# Side-chain substitutions in a minibinder against a RelE/StbE toxin

The target was a bacterial addiction module toxin of the RelE/StbE family: MWEIVYHPEAKQELKALDGAQQKIVLKAITKVAQNPESNVKGGYGKPLGNKGGNNLTGLFKIKLKGSGLRIVYKLEQTDLDNIMKIIVISVRQDNEVYEIAAKRESR

The starting design was a minibinder of 90 residues: DDDEKEPTEKEMKRVIKYFKKAVEAMAKGDEKKAKKLLRKLTIREQKGLYRLAMKEAKKNSAALMLLVPLGEVIREARAEKRKRLAAANQ

Predicted structure:
């Protein structure tokens, strides 16, 4: 079971969405959380690679085509927990979203 | 780890009772009340409730929204348990 956890700024981004967008985002996250590992391994996760000056290794994206929303997450595993951590929820362009994600992960 | 085991029948009755109350609180937008209710449960009960909420999220928007504060409560409870165990071992 993958437990969903939000970066504080991603939680704020979720709360800023209207109710219809919130439901769309949460449904997508909940579906991906059933198997959030890389799609190369049969999961739903679409891995991000390196992009210019950004090291996005270990991060995954969900792109919500109809709404223009992008979600970036990572997986954290402990001996007790499987965690799907939501890093960014945004309507910004891909390059901006990747830059935001890199900054949040460097802190 | 006992936290990963399925709830007992008695624990599951408690999980269902608290799930219903927490979903009602979320339906009214009262995340604070939902978190307060969830903190009364053990980690095993919270994880059992998480599985129930995931199952119900398909058809119940308040159960879907509950997953957010519930994930936070579980993480807090595990961190507190680790602190307690570390302090006991000194």

The site comprised the target's N-terminal segment and strand (M1 to Y6), a helical surface bearing K11, K23, L26, K27 and T30, and a loop containing L80 and D81. The binder approached it mainly through helices 3 and 4. All structures were generated by modelling, and the effects on binding were predicted from those interfaces, not measured.

1. The first candidate changed K to H at position 47 and R to W at position 51, both in binder helix 3. Computed binding stayed about level. Position 47 lost its salt bridge to target D81, and W51 lay against target T30, whereas the arginine had met M1. The binder shifted, taking its Y50 from the target's strand to T30. Gains and losses may have cancelled, and the starting design was retained.

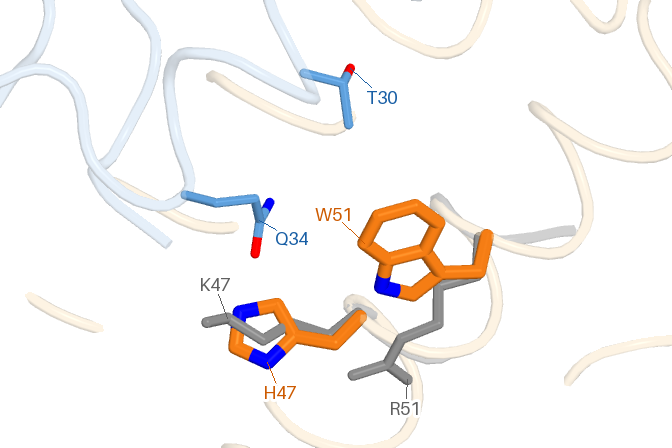
K to H at 47 and R to W at 51, with target T30 and Q34 and the old binder overlaid on the new pose; old side chains are gray, new ones orange and target residues blue. In every panel, a dashed line is a polar contact in that particular model; the text counts only contacts that most of the models share.

2. Substituting E to K at position 4, in the binder's N-terminal loop, was predicted to stabilize the complex. The glutamate had sat near target D81, another negative charge. The lysine instead touched target L80 and hydrogen-bonded to the backbone of D79. Relief of charge repulsion was a likely cause, and this candidate became the best design so far.

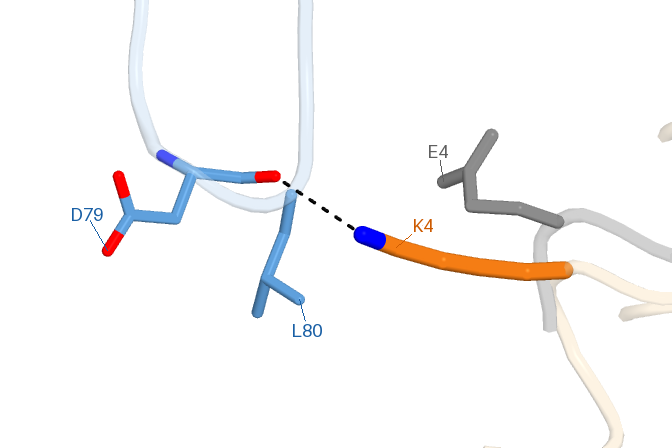
E to K at position 4, with target D79 and L80.

3. With L to D at position 64, in binder helix 4, computed binding went down sharply. The leucine had rested against target K23, L26 and K27, whereas the aspartate variant could not be placed reliably on the target. Lysines have long hydrocarbon stems, so this patch probably needed a nonpolar partner despite its positive charge. The leucine stayed.

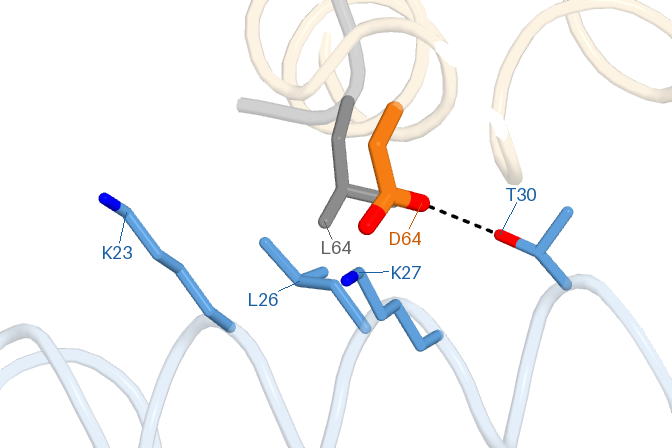
L to D at position 64, with target K23, L26, K27 and T30.

4. Further along helix 4, L to E at position 67 was predicted to destabilize the complex. The leucine had only grazed target T30, while the glutamate reached I4 and hydrogen-bonded to Y6. However, binder Y50 lost its contact with target E3 and its hydrogen bond to the I4 backbone, and binder K4 left target L80. These losses may have outweighed the new contacts, and the substitution was dropped.

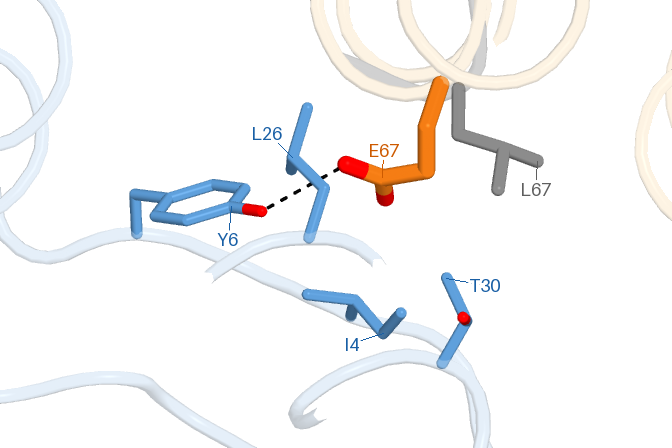
L to E at position 67, with target I4, Y6, L26 and T30.

5. Changing Y to L at position 50, in helix 3, lowered computed binding. The tyrosine had lain across target M1 and E3 and hydrogen-bonded to the backbone of I4. Leucine, shorter and without a hydroxyl, kept only the M1 contact. This suggested that both reach and hydrogen bonding were useful beside the strand, and the tyrosine was kept.

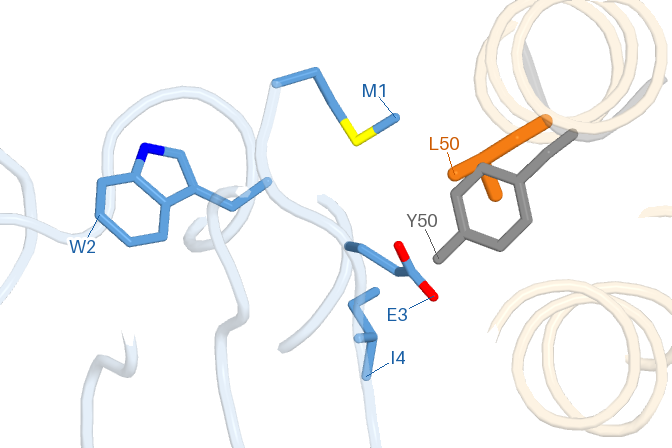
Y to L at position 50, with target M1, W2, E3 and I4.

6. The substitution of V to A at position 68, in helix 4, was predicted to destabilize the complex severely. The valine had fitted among target Y6, K11 and L26; with alanine, no dependable bound arrangement emerged. Removing two methyl groups presumably left a nonpolar space underfilled. The candidate was set aside.

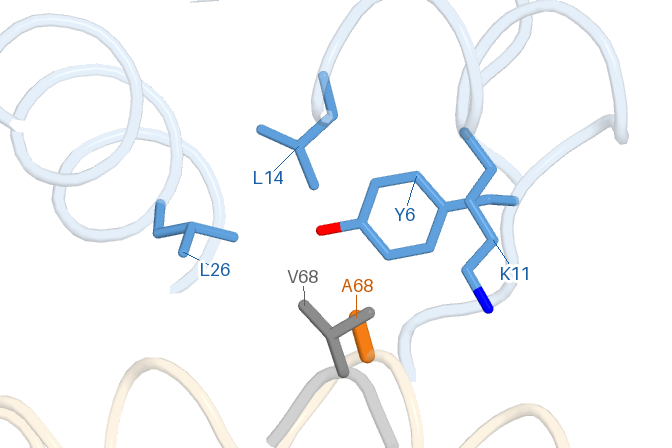
V to A at position 68, with target Y6, K11, L14 and L26.

7. In the binder's N-terminal loop, K to F at position 4 left computed binding essentially unchanged. Phenylalanine kept the contact with target L80 but lost the hydrogen bond to the D79 backbone, while binder R82 gained a salt bridge to target D81. That an uncharged ring served equally well suggested that the earlier gain came mostly from removing the glutamate. The lysine remained.

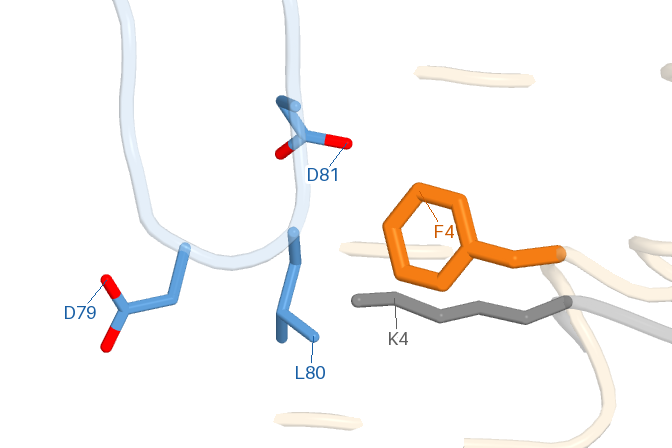
K to F at position 4, with target D79, L80 and D81.

8. This candidate combined Y to D at position 50, in helix 3, with S to E at position 61, in helix 4. Computed binding went down. Binder E61 formed a salt bridge with target K23, which the serine had scarcely reached. Binder D50, however, gave up the tyrosine's contacts and put a negative charge beside target E3. That probably outweighed any benefit at 61, although the two effects were not separated. Neither substitution was carried forward.

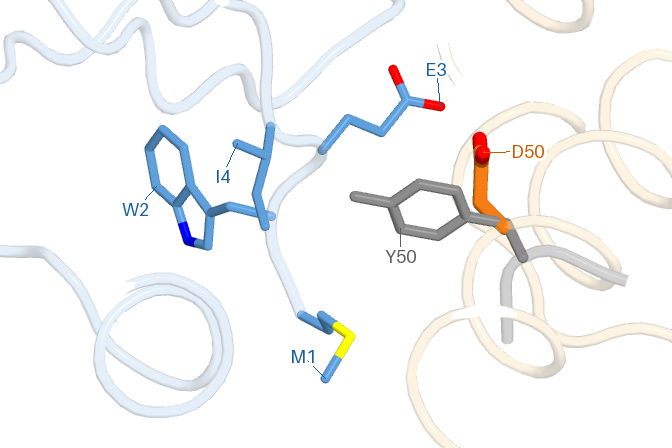
Y to D at position 50, with target M1, W2, E3 and I4.

9. The single substitution of S to D at position 61 was predicted to stabilize the complex. In place of the serine's glancing contact, the aspartate lay against target K23 and formed salt bridges with both K23 and K27. A carboxylate apparently suited these lysines here, where it could meet their charged tips while binder L64 kept its nonpolar contacts. This became the best design so far.

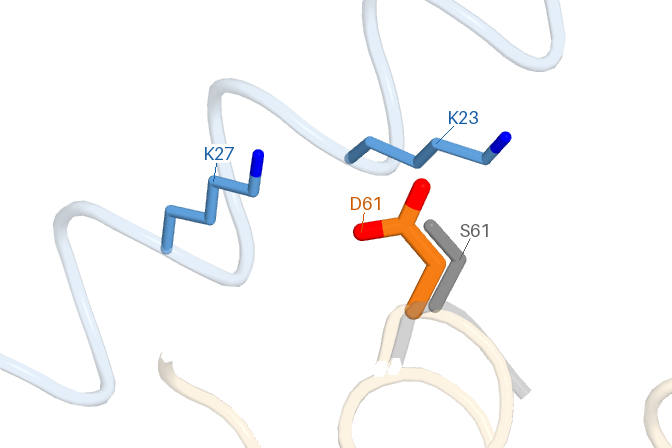
S to D at position 61, with target K23 and K27.

10. When K to Y at position 47, in helix 3, was paired with M to H at position 65, in helix 4, computed binding went up greatly. Position 47 traded its salt bridge with target D81 for contacts with M1 and E3, including a hydrogen bond to E3. Binder H65 touched target L26, as the methionine had, and binder K4 gained salt bridges to target E3 and D81. The contacts changed more at 47, but neither substitution was tested alone. Both entered the best design so far.

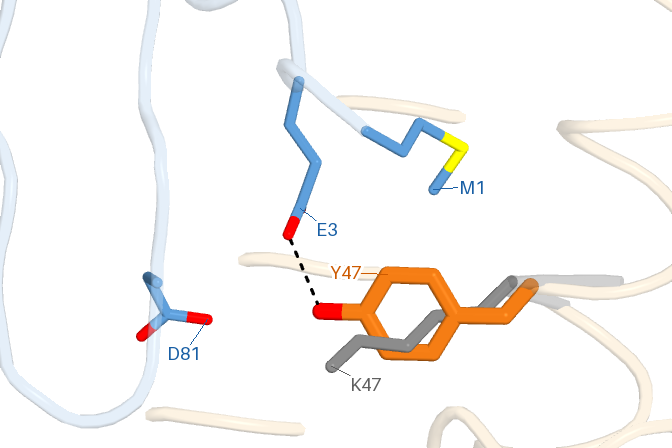
K to Y at position 47, with target M1, E3 and D81.

11. In helix 4, E to H at position 72 was predicted to destabilize the complex. The glutamate had lain alongside target K11 in a salt bridge, whereas the largely neutral histidine found no lasting partner. Binder E31 also lost its bridge to K11, and binder K4 its bridges to target E3 and D81. An acid seemed to suit this position, and the glutamate was retained.

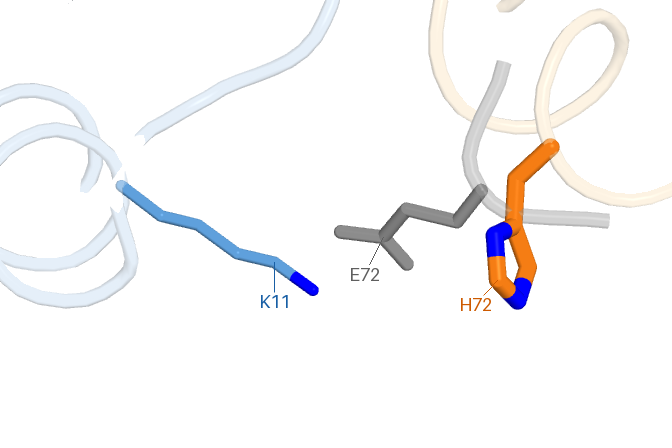
E to H at position 72, with target K11.

12. A change of K to H at position 4 made little difference to computed binding. The lysine had formed salt bridges with target E3 and D81 and a hydrogen bond to the L80 backbone; histidine merely brushed these residues. The bridges therefore seemed to add little, perhaps because water competes for the charges of a loop. The best design so far kept its lysine.

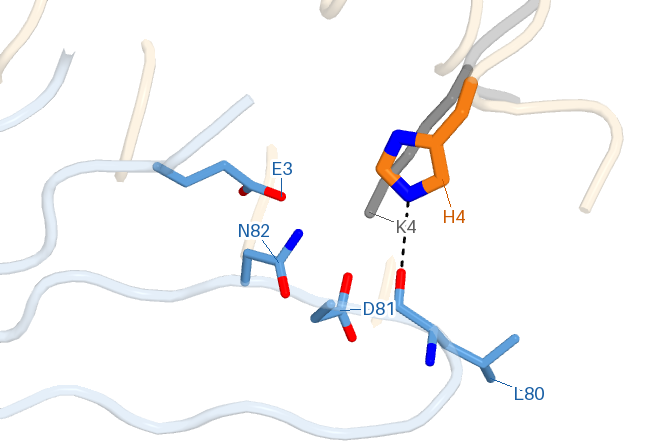
K to H at position 4, with target E3, L80, D81 and N82.

13. With K to D at position 4, computed binding fell steeply. The aspartate lost all the lysine's interactions and made no persistent ones of its own. Since histidine had given up the same salt bridges harmlessly, repulsion from target E3 and D81 was the likelier explanation, consistent with the original glutamate's poorer showing. The substitution was not kept.

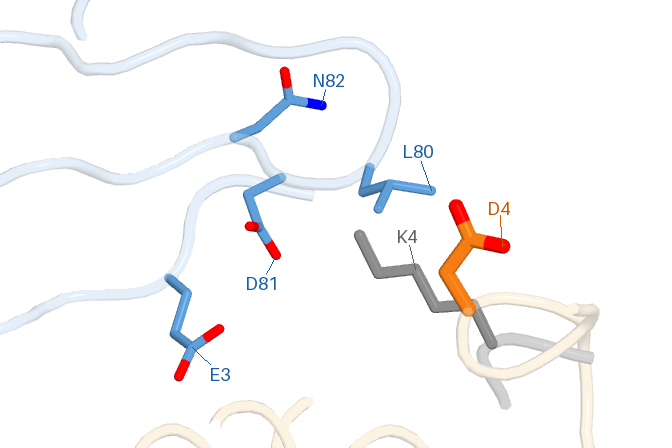
K to D at position 4, with target E3, L80, D81 and N82.

14. In helix 3, R to V at position 51 was predicted to leave the complex about as stable as before. Both side chains touched target M1, and binder V68 gained a contact with target K11. Modest nonpolar contact appeared sufficient here, without the arginine's charge or length. The best design so far was unchanged.

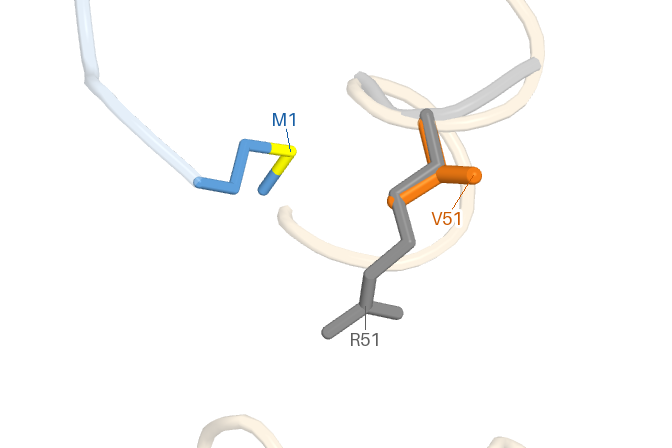
R to V at position 51, with target M1.

15. After H to Q at position 65, in helix 4, computed binding held roughly steady. Glutamine met target L26 just as histidine had, so the ring itself seemed dispensable. This fitted a larger role for binder Y47 in candidate 10, without proving it. The histidine was carried forward.

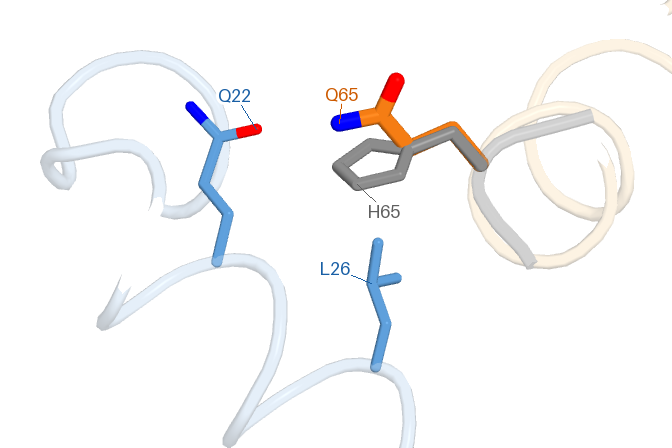
H to Q at position 65, with target Q22 and L26.

16. Substituting L to Q at position 64 was predicted to destabilize the complex greatly. Glutamine still reached target L26 but no longer K23 or K27, and binder R75 lost its hold on target D81 and I83. A neutral polar residue had now fared badly, like the charged aspartate, which pointed to a need for hydrophobic bulk. The leucine was again retained.

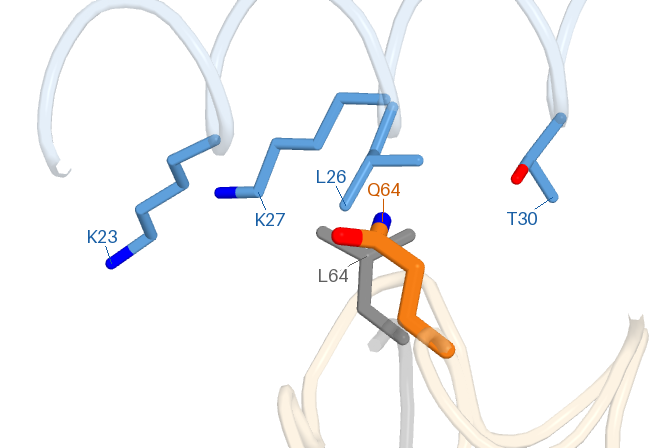
L to Q at position 64, with target K23, L26, K27 and T30.

17. This candidate joined D to V at position 1, at the binder's N terminus, with L to A at position 67, in helix 4. Computed binding went far down. The original residues had only skimmed target L80 and T30, respectively, and neither replacement kept a regular contact. Elsewhere some contacts formed, while binder Y47 left target M1 and salt bridges from binder K4 and E31 to target E3 and K11 disappeared. The faint contacts at the substituted positions did not explain so large an effect, nor could it be assigned to either change. Both were discarded.

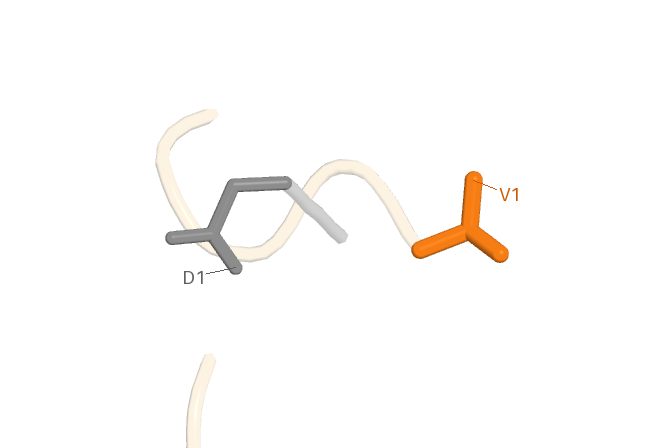
D to V at position 1, with the old binder overlaid on the new pose and no target residue near enough to draw.

The best design overall was candidate 10, which carried E to K at position 4, K to Y at position 47, S to D at position 61 and M to H at position 65. Its interface was modelled with confidence, and its computed binding was far above that of the start. Its sequence was: DDDKKEPTEKEMKRVIKYFKKAVEAMAKGDEKKAKKLLRKLTIREQYGLYRLAMKEAKKNDAALHLLVPLGEVIREARAEKRKRLAAANQ

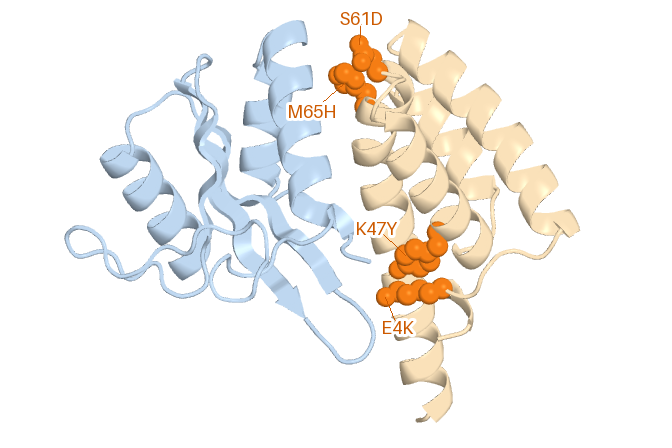
The final complex, with the target pale blue, the binder pale orange and the side chains that differ from the start as orange spheres.

Against this target, the predictions favored a nonpolar center on binder helix 4, with leucine at 64 against target K23, L26 and K27, and valine at 68 against target Y6. They favored acids on either side of it, at 61 facing target K23 and at 72 facing target K11. On helix 3 they favored tyrosine at 50, which hydrogen-bonded to the target's I4 backbone. Tyrosine at 47, over target M1 and E3, belonged to the most favorable pair of substitutions. Binder R75, R78 and R82 formed salt bridges with target D81 in the final model, but were never varied.

The predictions tolerated arginine or valine at binder position 51, histidine or glutamine at 65, and lysine, phenylalanine or histidine at 4. They disfavored an acid at 4, near target E3 and D81, as well as a polar residue at 64, a smaller one at 68, and loss of the tyrosine at 50 or the glutamate at 72. Leucine also appeared the safer choice at 67, since both candidates that replaced it had lower computed binding, despite its slight contact with the target.